# Minibinder variants against a NifU N-terminal domain protein

The target was the NIF system FeS cluster assembly NifU N-terminal domain-containing protein from Alphaproteobacteria.

Target sequence: MSDSDAALAALYQPRIREHAARVRADRRLATPDVTVTCRSPVCGSMLTLDLVFHEDKLAQVGWKARACTLGMASLGIVARAGIGQTENQIADVGRQLSALLQGETVAFPDPWGELDLFCAARTFPTRFGSIALPFQAIAQGFAEVN

Starting binder sequence: NRAAQLRFQIAFLAMDLKIFKIVSKNERLIREATRKFRSVRRRLLRYIRRRDFARGKRLAVKYNQEFFSVMEDQ

The two are predicted to dock like this:
């Protein structure tokens, strides 16, 4: 119990809160190539992403996030690091994040290093879906336009 | 176990409320969110005591969805 309290506090550190703050306000795109909505049924988070692609890379991201702080922090990281990345690059990072949450040691490639903050979430499986939501939504977006 | 999972849901609700209190400028919404959290926490603890984990899980998810909407609208 006290170990779980310490892990929860470490997880909600200032950098997590800063990433979440960047996406707290809605930022929708007027003319996206695709709009996708994904939901985590375990914690109740919901994410709508507007995506623009250019030369098979993610070029712009808009959002409406109704998520826990961890889901919003994940989106804050992905909305910056994903720009200029290909479908395969983003999918590979999503698999690395899943491996990190399952307890594996992972070295994220640049510019994805901030995902290391989710190492502290390993003991909270009810939040894994929310942390992964941005990757799920982007993968769905690529699938819908291809 | 399922009781521990619901206790973790309560802990996450409390942390997200703490963050909301830090970022919100709306004192009325803060007081309302705090009151709703206390009510939901009491109900979740009752479901845990009665071993009604299905209802506890549904309540936690429903409250999360409502709270995430309030937090975002501020």
């Amino acid at each position: 119990m006290s170990d779980s309290d310490a892990a929860l506090a470490a997880l909600y550190q200032p950098r997590i809160r800063e990433h979440a703050a960047r996406v707290r306000a809605d930022r929708r795109l007027a003319t996206p190539d695709v709009t996708v909505t994904c939901r985590s049924p375990v914690c109740g988070s919901m994410l709508t992403l507007d995506l623009v692609f250019h030369e098979d890379k993610l070029a712009q991201v808009g959002w409406k996030a109704r998520a826990c702080t961890l889901g919003m922090a994940s989106l804050g990281i992905v909305a910056r690091a994903g720009i200029g990345q290909t479908e395969n690059q983003i999918a590979d990072v999503g698999r690395q994040l899943s491996a990190l949450l399952q307890g594996e040691t992972v070295a994220f490639p640049d510019p994805w290093g901030e995902l290391d903050l989710f190492c502290a979430a390993r003991t909270f499986p009810t939040r894994f879906g929310s942390i992964a939501l941005p990757f799920q939504a982007i993968a769905q977006g690529f699938a819908e336009v291809n | 176990n399922r009781a521990a999972q619901l206790r973790f849901q309560i802990a996450f609700l409390a942390m997200d409320l703490k963050i909301f209190k830090i970022v919100s400028k709306n004192e009325r919404l803060i007081r309302e969110a705090t009151r709703k959290f206390r009510s939901v926490r009491r109900r979740l603890l009752r479901y845990i005591r009665r071993r009604d984990f299905a209802r506890g899980k549904r309540l936690a998810v429903k409250y999360n969805q409502e709270f995430f909407s309030v937090m975002e609208d501020q």

All structures and binding outcomes here were predicted by a computer model, not measured.

## 1. N64E

Asn64, on binder helix 3, hydrogen-bonded to the backbone of target Cys43. With glutamate there, predicted affinity was about the same, and the starting design remained the current lead. Glu64 touched target Cys43, bonded to the Gly44 backbone and formed a salt bridge with Arg127, while binder Val61 also reached Cys43. Binder Gln9 lost its hydrogen bond to target Arg127, which may have offset these gains.

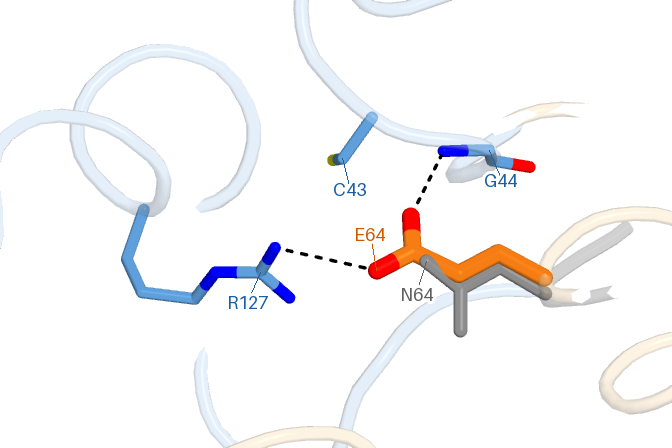
N64E, with the old side chain in gray, the new one in orange and target Cys43, Gly44 and Arg127 in blue. In every panel, a dashed line is a polar contact in that particular model; the text follows the consensus of the predictions, so the two can differ.

## 2. F12L

Phe12, on binder helix 1, sat among target Leu8, Leu11, Tyr12, Leu70, Phe124 and Arg127. Leucine made the modelled interaction much weaker. The candidate could not be placed reliably, perhaps because the smaller side chain underfilled this largely hydrophobic pocket.

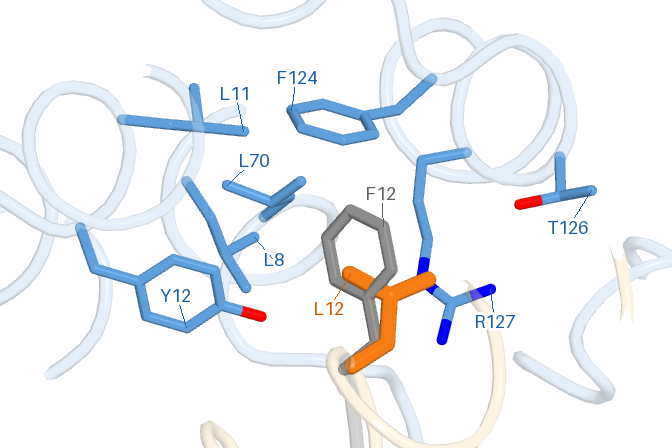
F12L overlaid on the earlier pose, with target residues including Leu8, Leu70 and Phe124.

## 3. F12D

Aspartate replaced the same pocket-filling ring, binder Phe12. Predicted affinity was lower, and the binding geometry was uncertain. Burying a charge among the target's leucines would probably be costly, since the carboxylate must shed its water.

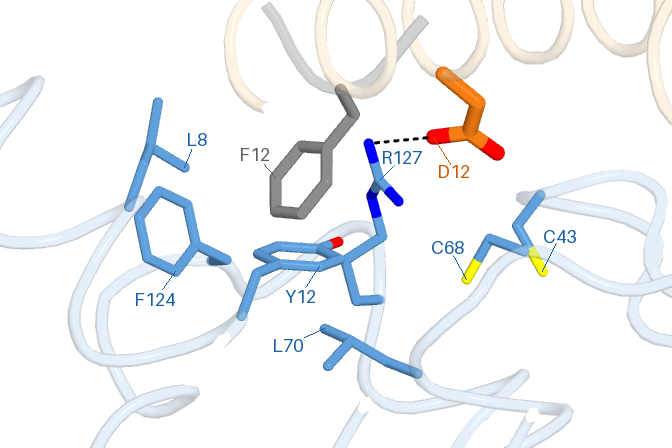
F12D with target residues including Tyr12, Leu70 and Arg127.

## 4. A11W

Ala11 on binder helix 1, which only grazed target Leu8, became tryptophan. The modelled interface deteriorated sharply. No dependable arrangement emerged, but the bulky indole may have lacked room so close to the pocket holding binder Phe12.

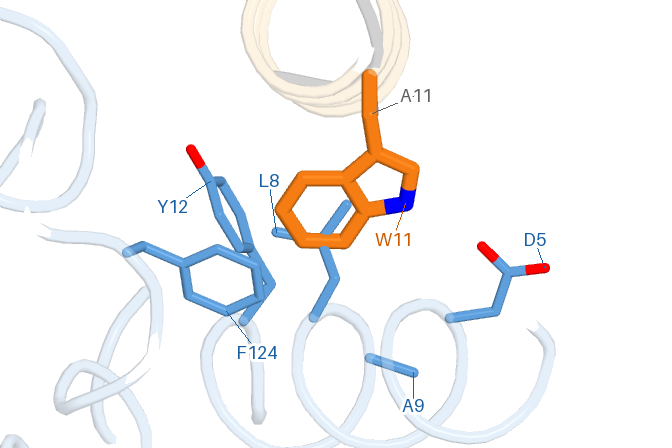
A11W overlaid on the earlier pose, with target residues including Leu8, Tyr12 and Phe124.

## 5. F8E

Phe8 on binder helix 1 lay against target Ser4 and Phe124. Changing it to glutamate was predicted to boost binding greatly, and this candidate became the current lead.

Glu8 still touched target Phe124 and hydrogen-bonded to both the side chain and backbone of Thr126. Binder Gln5 and Gln9 also reached Thr126, and binder Glu72 formed a salt bridge with target Arg24. Thr126 lies near the start of a target helix, where exposed backbone amides suit a carboxylate, which plausibly explains the gain.

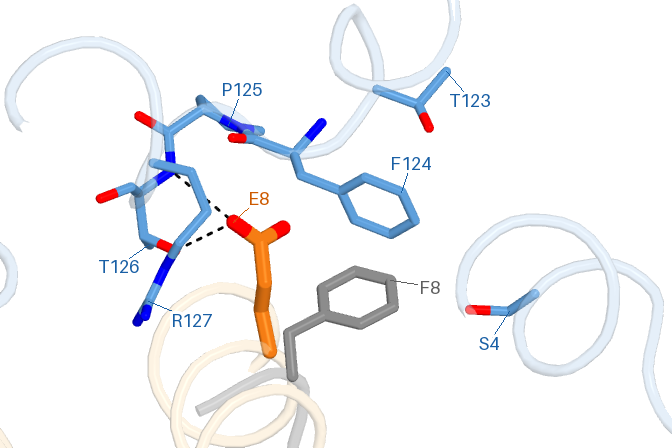
F8E with target residues including Ser4, Phe124 and Thr126.

## 6. F12N

Binder Phe12, still in the pocket by target Leu70 and Phe124, was changed to asparagine. By the model, this candidate was far less likely to bind than the current lead. Its position was unresolved, and a short polar amide is probably a poor substitute for the ring's broad nonpolar surface.

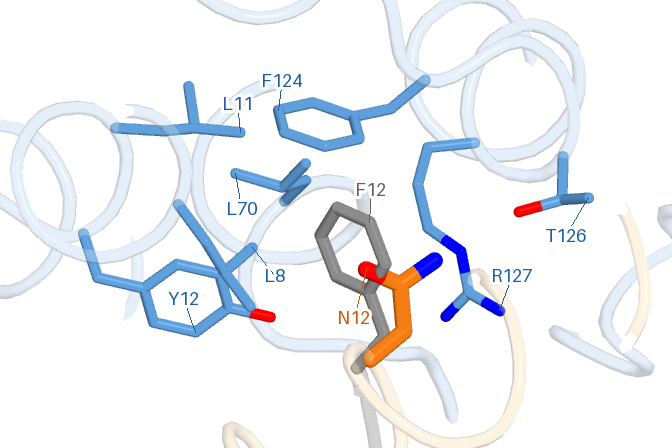
F12N overlaid on the earlier pose, with target residues including Leu11, Leu70 and Phe124.

## 7. D16S

Asp16 on binder helix 1 touched target Cys68 and hydrogen-bonded to Tyr12 and to the side chain and backbone of Thr69. With serine, the modelled interaction got weaker. Ser16 made no consistent contact, presumably being too short to maintain that network. Binder Phe12 lost target Leu8 and Leu11 while gaining Cys68, and binder Ile19 lost target Arg17. A new bond from binder Gln65 to the target Gly44 backbone apparently did not compensate.

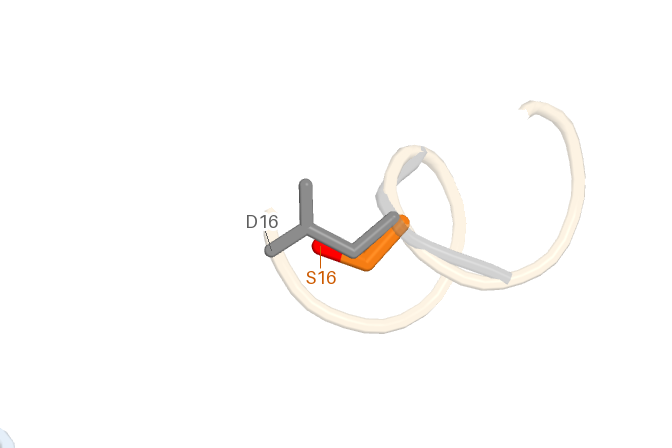
D16S, with the old binder overlaid on the new pose and no target residue near enough to draw.

## 8. F12Y

Tyrosine added a hydroxyl to binder Phe12, whose ring contacted target Leu8, Leu11 and their pocket neighbours. Predicted affinity fell steeply. The model gave no trustworthy placement, and the pocket may have had difficulty accommodating a polar tip on the ring.

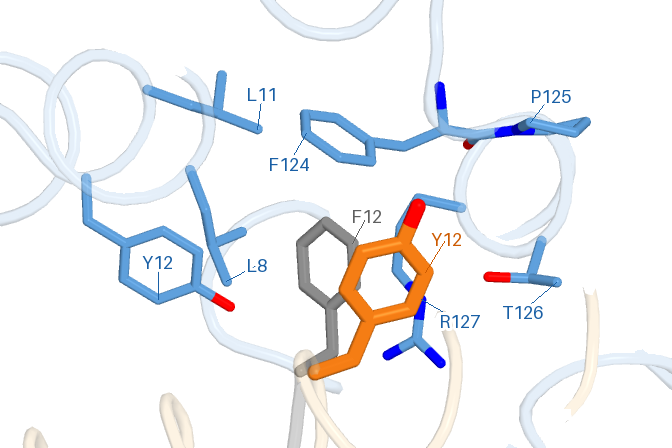
F12Y overlaid on the earlier pose, with target residues including Leu8, Leu11 and Tyr12.

## 9. E8L

Leucine replaced binder Glu8, which touched target Phe124 and hydrogen-bonded to Thr126. The modelled interface deteriorated greatly. Leu8 kept only the Phe124 contact. Binder Gln5 lost target Thr126, binder Gln9 lost its bond to the target Val42 backbone, and binder Glu72 lost its salt bridge. Both leucine and phenylalanine fared far worse than glutamate, suggesting that hydrogen bonding mattered more here than hydrophobic contact.

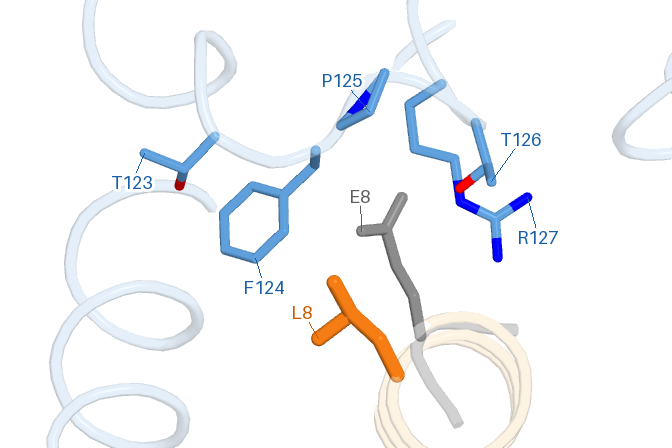
E8L with target residues including Phe124 and Thr126.

## 10. D16H

Binder Asp16, the hydrogen-bonding partner of target Tyr12 and Thr69, became histidine. This change was predicted to diminish binding severely, and it left the complex poorly defined. Together with the serine result, it suggested that the site needs the compact, charged acceptor that aspartate provides.

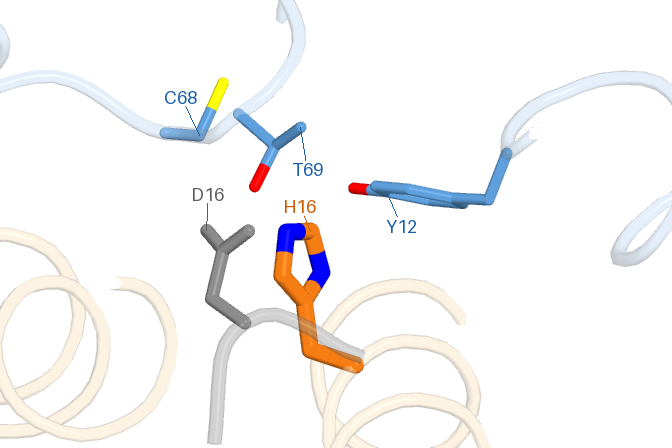
D16H with target Tyr12, Cys68 and Thr69.

## 11. E72N

Glu72 on binder helix 3 formed a salt bridge with target Arg24 and rested against Arg66 and Met72. With asparagine, the modelled interface improved, and the change joined F8E in the current lead. Asn72 kept the Arg66 and Met72 contacts but lost the salt bridge, so the contacts did not explain the gain.

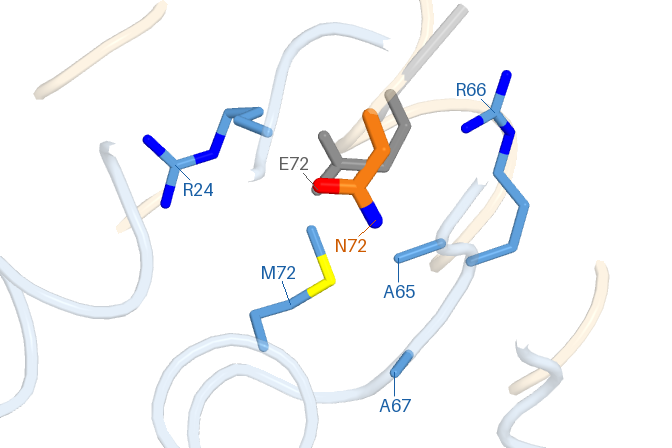
E72N with target residues including Arg24, Arg66 and Met72.

## 12. F12N

Asparagine again replaced binder Phe12 in the target's hydrophobic pocket, now with E72N present. The modelled interaction became much weaker, with no reliable geometry. The gain on helix 3 apparently could not cover for the missing ring.

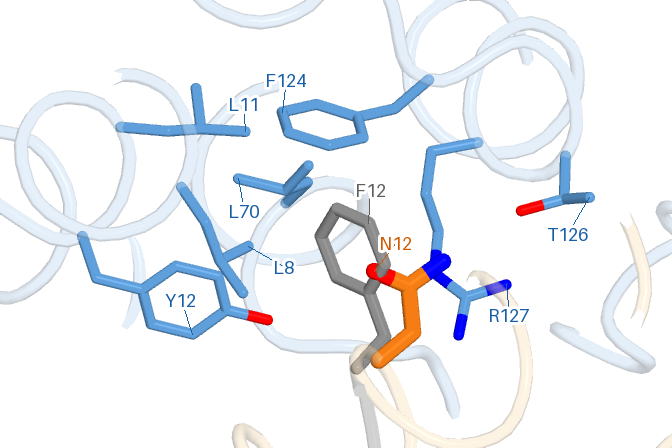
F12N overlaid on the earlier pose, with target residues including Leu8, Tyr12 and Leu70.

## 13. I22E

Ile22 on binder helix 1, in marginal contact with target Arg17, became glutamate. Predicted affinity was essentially unchanged, and the change was not kept. Glu22 formed a salt bridge with Arg17, but competition from water at the interface edge may have left little net benefit.

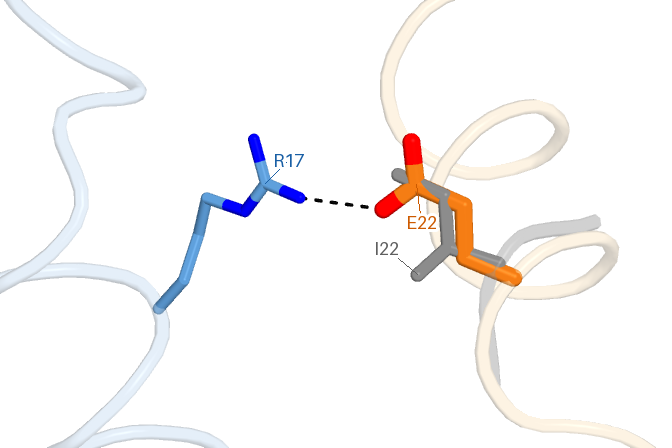
I22E with target Arg17.

## 14. F12Q

Glutamine took the place of binder Phe12 among the target's pocket leucines and aromatic rings. The model made this candidate much less likely to bind and could not settle its position. Although longer than asparagine, glutamine probably brought the same mismatch in polarity.

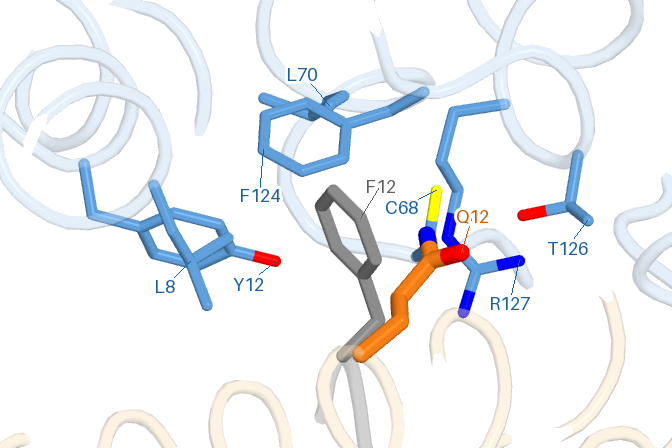
F12Q overlaid on the earlier pose, with target residues including Tyr12, Leu70 and Phe124.

## 15. F12D

Binder Phe12, beside target Leu70 and Arg127, was again changed to aspartate, this time alongside F8E and E72N. Predicted affinity was far lower, and the placement was again uncertain. The nearby arginine seemingly could not make an acid acceptable in this pocket.

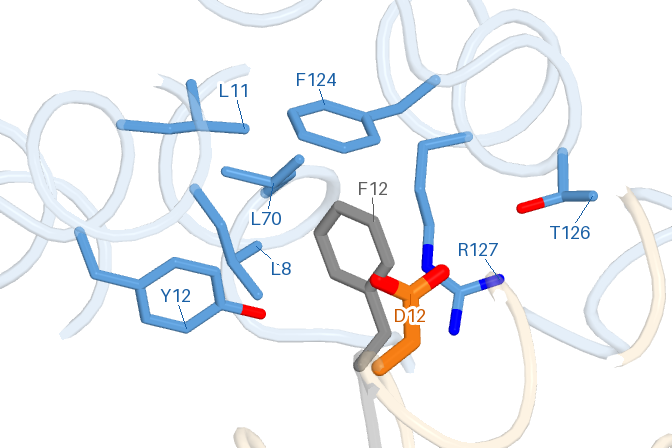
F12D overlaid on the earlier pose, with target residues including Leu70, Phe124 and Arg127.

## 16. L13Q

Leu13 on binder helix 1, which only brushed target Arg127, became glutamine. The modelled interaction got stronger, making this candidate the current lead. Gln13 had no persistent target contact. Elsewhere, binder Asn72 gained a hydrogen bond to the target Ala65 backbone, and binder Asn64 lost its packing against target Cys43. The benefit may have been indirect, through a small adjustment in how the binder sat.

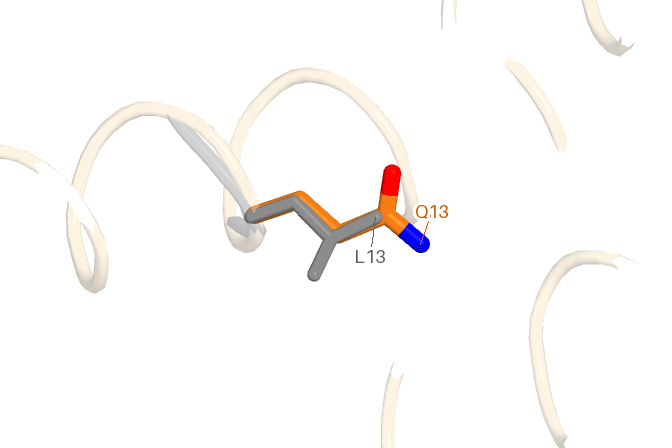
L13Q, with no target residue near enough to draw.

## 17. F12Y

With L13Q in place, tyrosine again replaced binder Phe12, whose contacts included target Leu8 and Tyr12. The change was predicted to diminish binding. The new ring touched target Leu11, Leu70, Phe124 and Arg127 but lost Leu8 and Tyr12, suggesting that the hydroxyl shifted it within the pocket. Binder Asn72 also traded its bond to target Ala65 for one to Arg24.

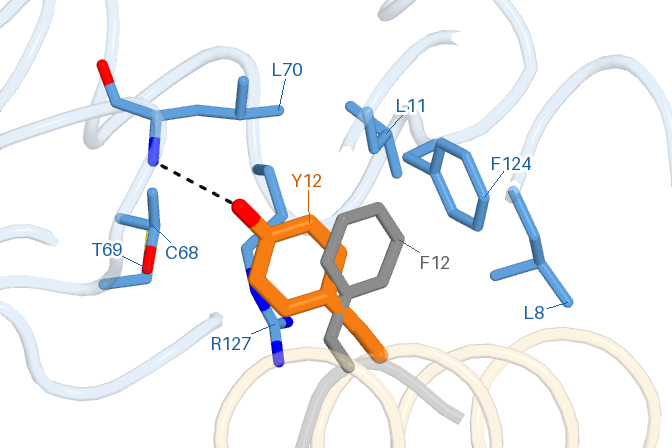
F12Y with target residues including Leu11, Leu70, Phe124 and Arg127.

## 18. F68M

Phe68 on binder helix 3 lay across target Gly44, Ser45, Arg66, Ala67 and Cys68. With methionine, the modelled interface deteriorated substantially. Met68 touched the same residues, while binder Asp16 lost target Cys68 and binder Met71 reached target Arg24. A flat, rigid ring probably covered the target's strands better than a flexible chain could.

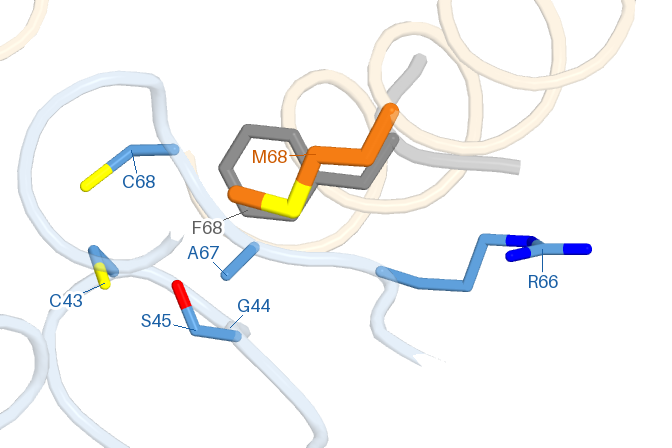
F68M with target residues including Gly44, Ser45, Arg66 and Ala67.

## 19. N64M

Methionine replaced binder Asn64, which hydrogen-bonded to the target Cys43 backbone. Predicted affinity was lower. Met64 touched Cys43 without that bond, and binder Gln9 lost its bond to target Arg127, although Gln9 reached target Thr126 and binder Val23 reached target Arg24. Glutamate at this position had replaced the lost bonds with new polar ones, which may be why it was tolerated and methionine was not.

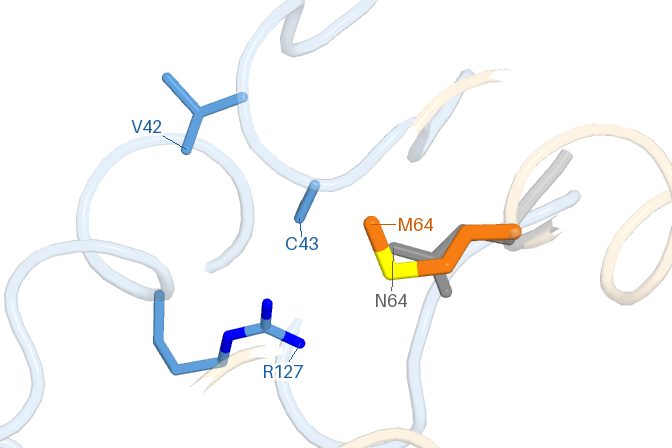
N64M with target Val42, Cys43 and Arg127.

## Final design

Candidate 16, carrying F8E, L13Q and E72N, was the best overall. Its interface was confidently modelled, and its predicted affinity was far higher than that of the starting design.

Final binder sequence: NRAAQLREQIAFQAMDLKIFKIVSKNERLIREATRKFRSVRRRLLRYIRRRDFARGKRLAVKYNQEFFSVMNDQ

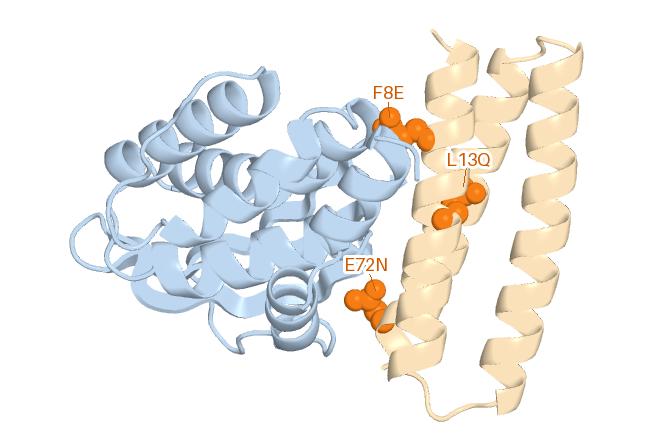
The final complex, with the target in pale blue, the binder in pale orange and side chains that differ from the start as orange spheres.

## What this target wants from a binder

On binder helix 1, the predictions favored phenylalanine at position 12 for the hydrophobic pocket, flanked by two acids: Glu8 for target Thr126, and Asp16 for target Tyr12 and Thr69. Glutamine was preferred to leucine at position 13, despite making no lasting contact.

On binder helix 3, they favored Phe68 over the target's strands, a hydrogen-bonding side chain at position 64, and asparagine rather than glutamate at position 72.

The predictions argued against every replacement tried for binder Phe12, even tyrosine. They also disfavored hydrophobic residues at position 8, tryptophan at 11, serine or histidine at 16, and methionine at 64 or 68. Salt bridges alone were a poor guide: adding one at position 22 or 64 left predicted affinity about level, while the change that removed one at position 72 raised it.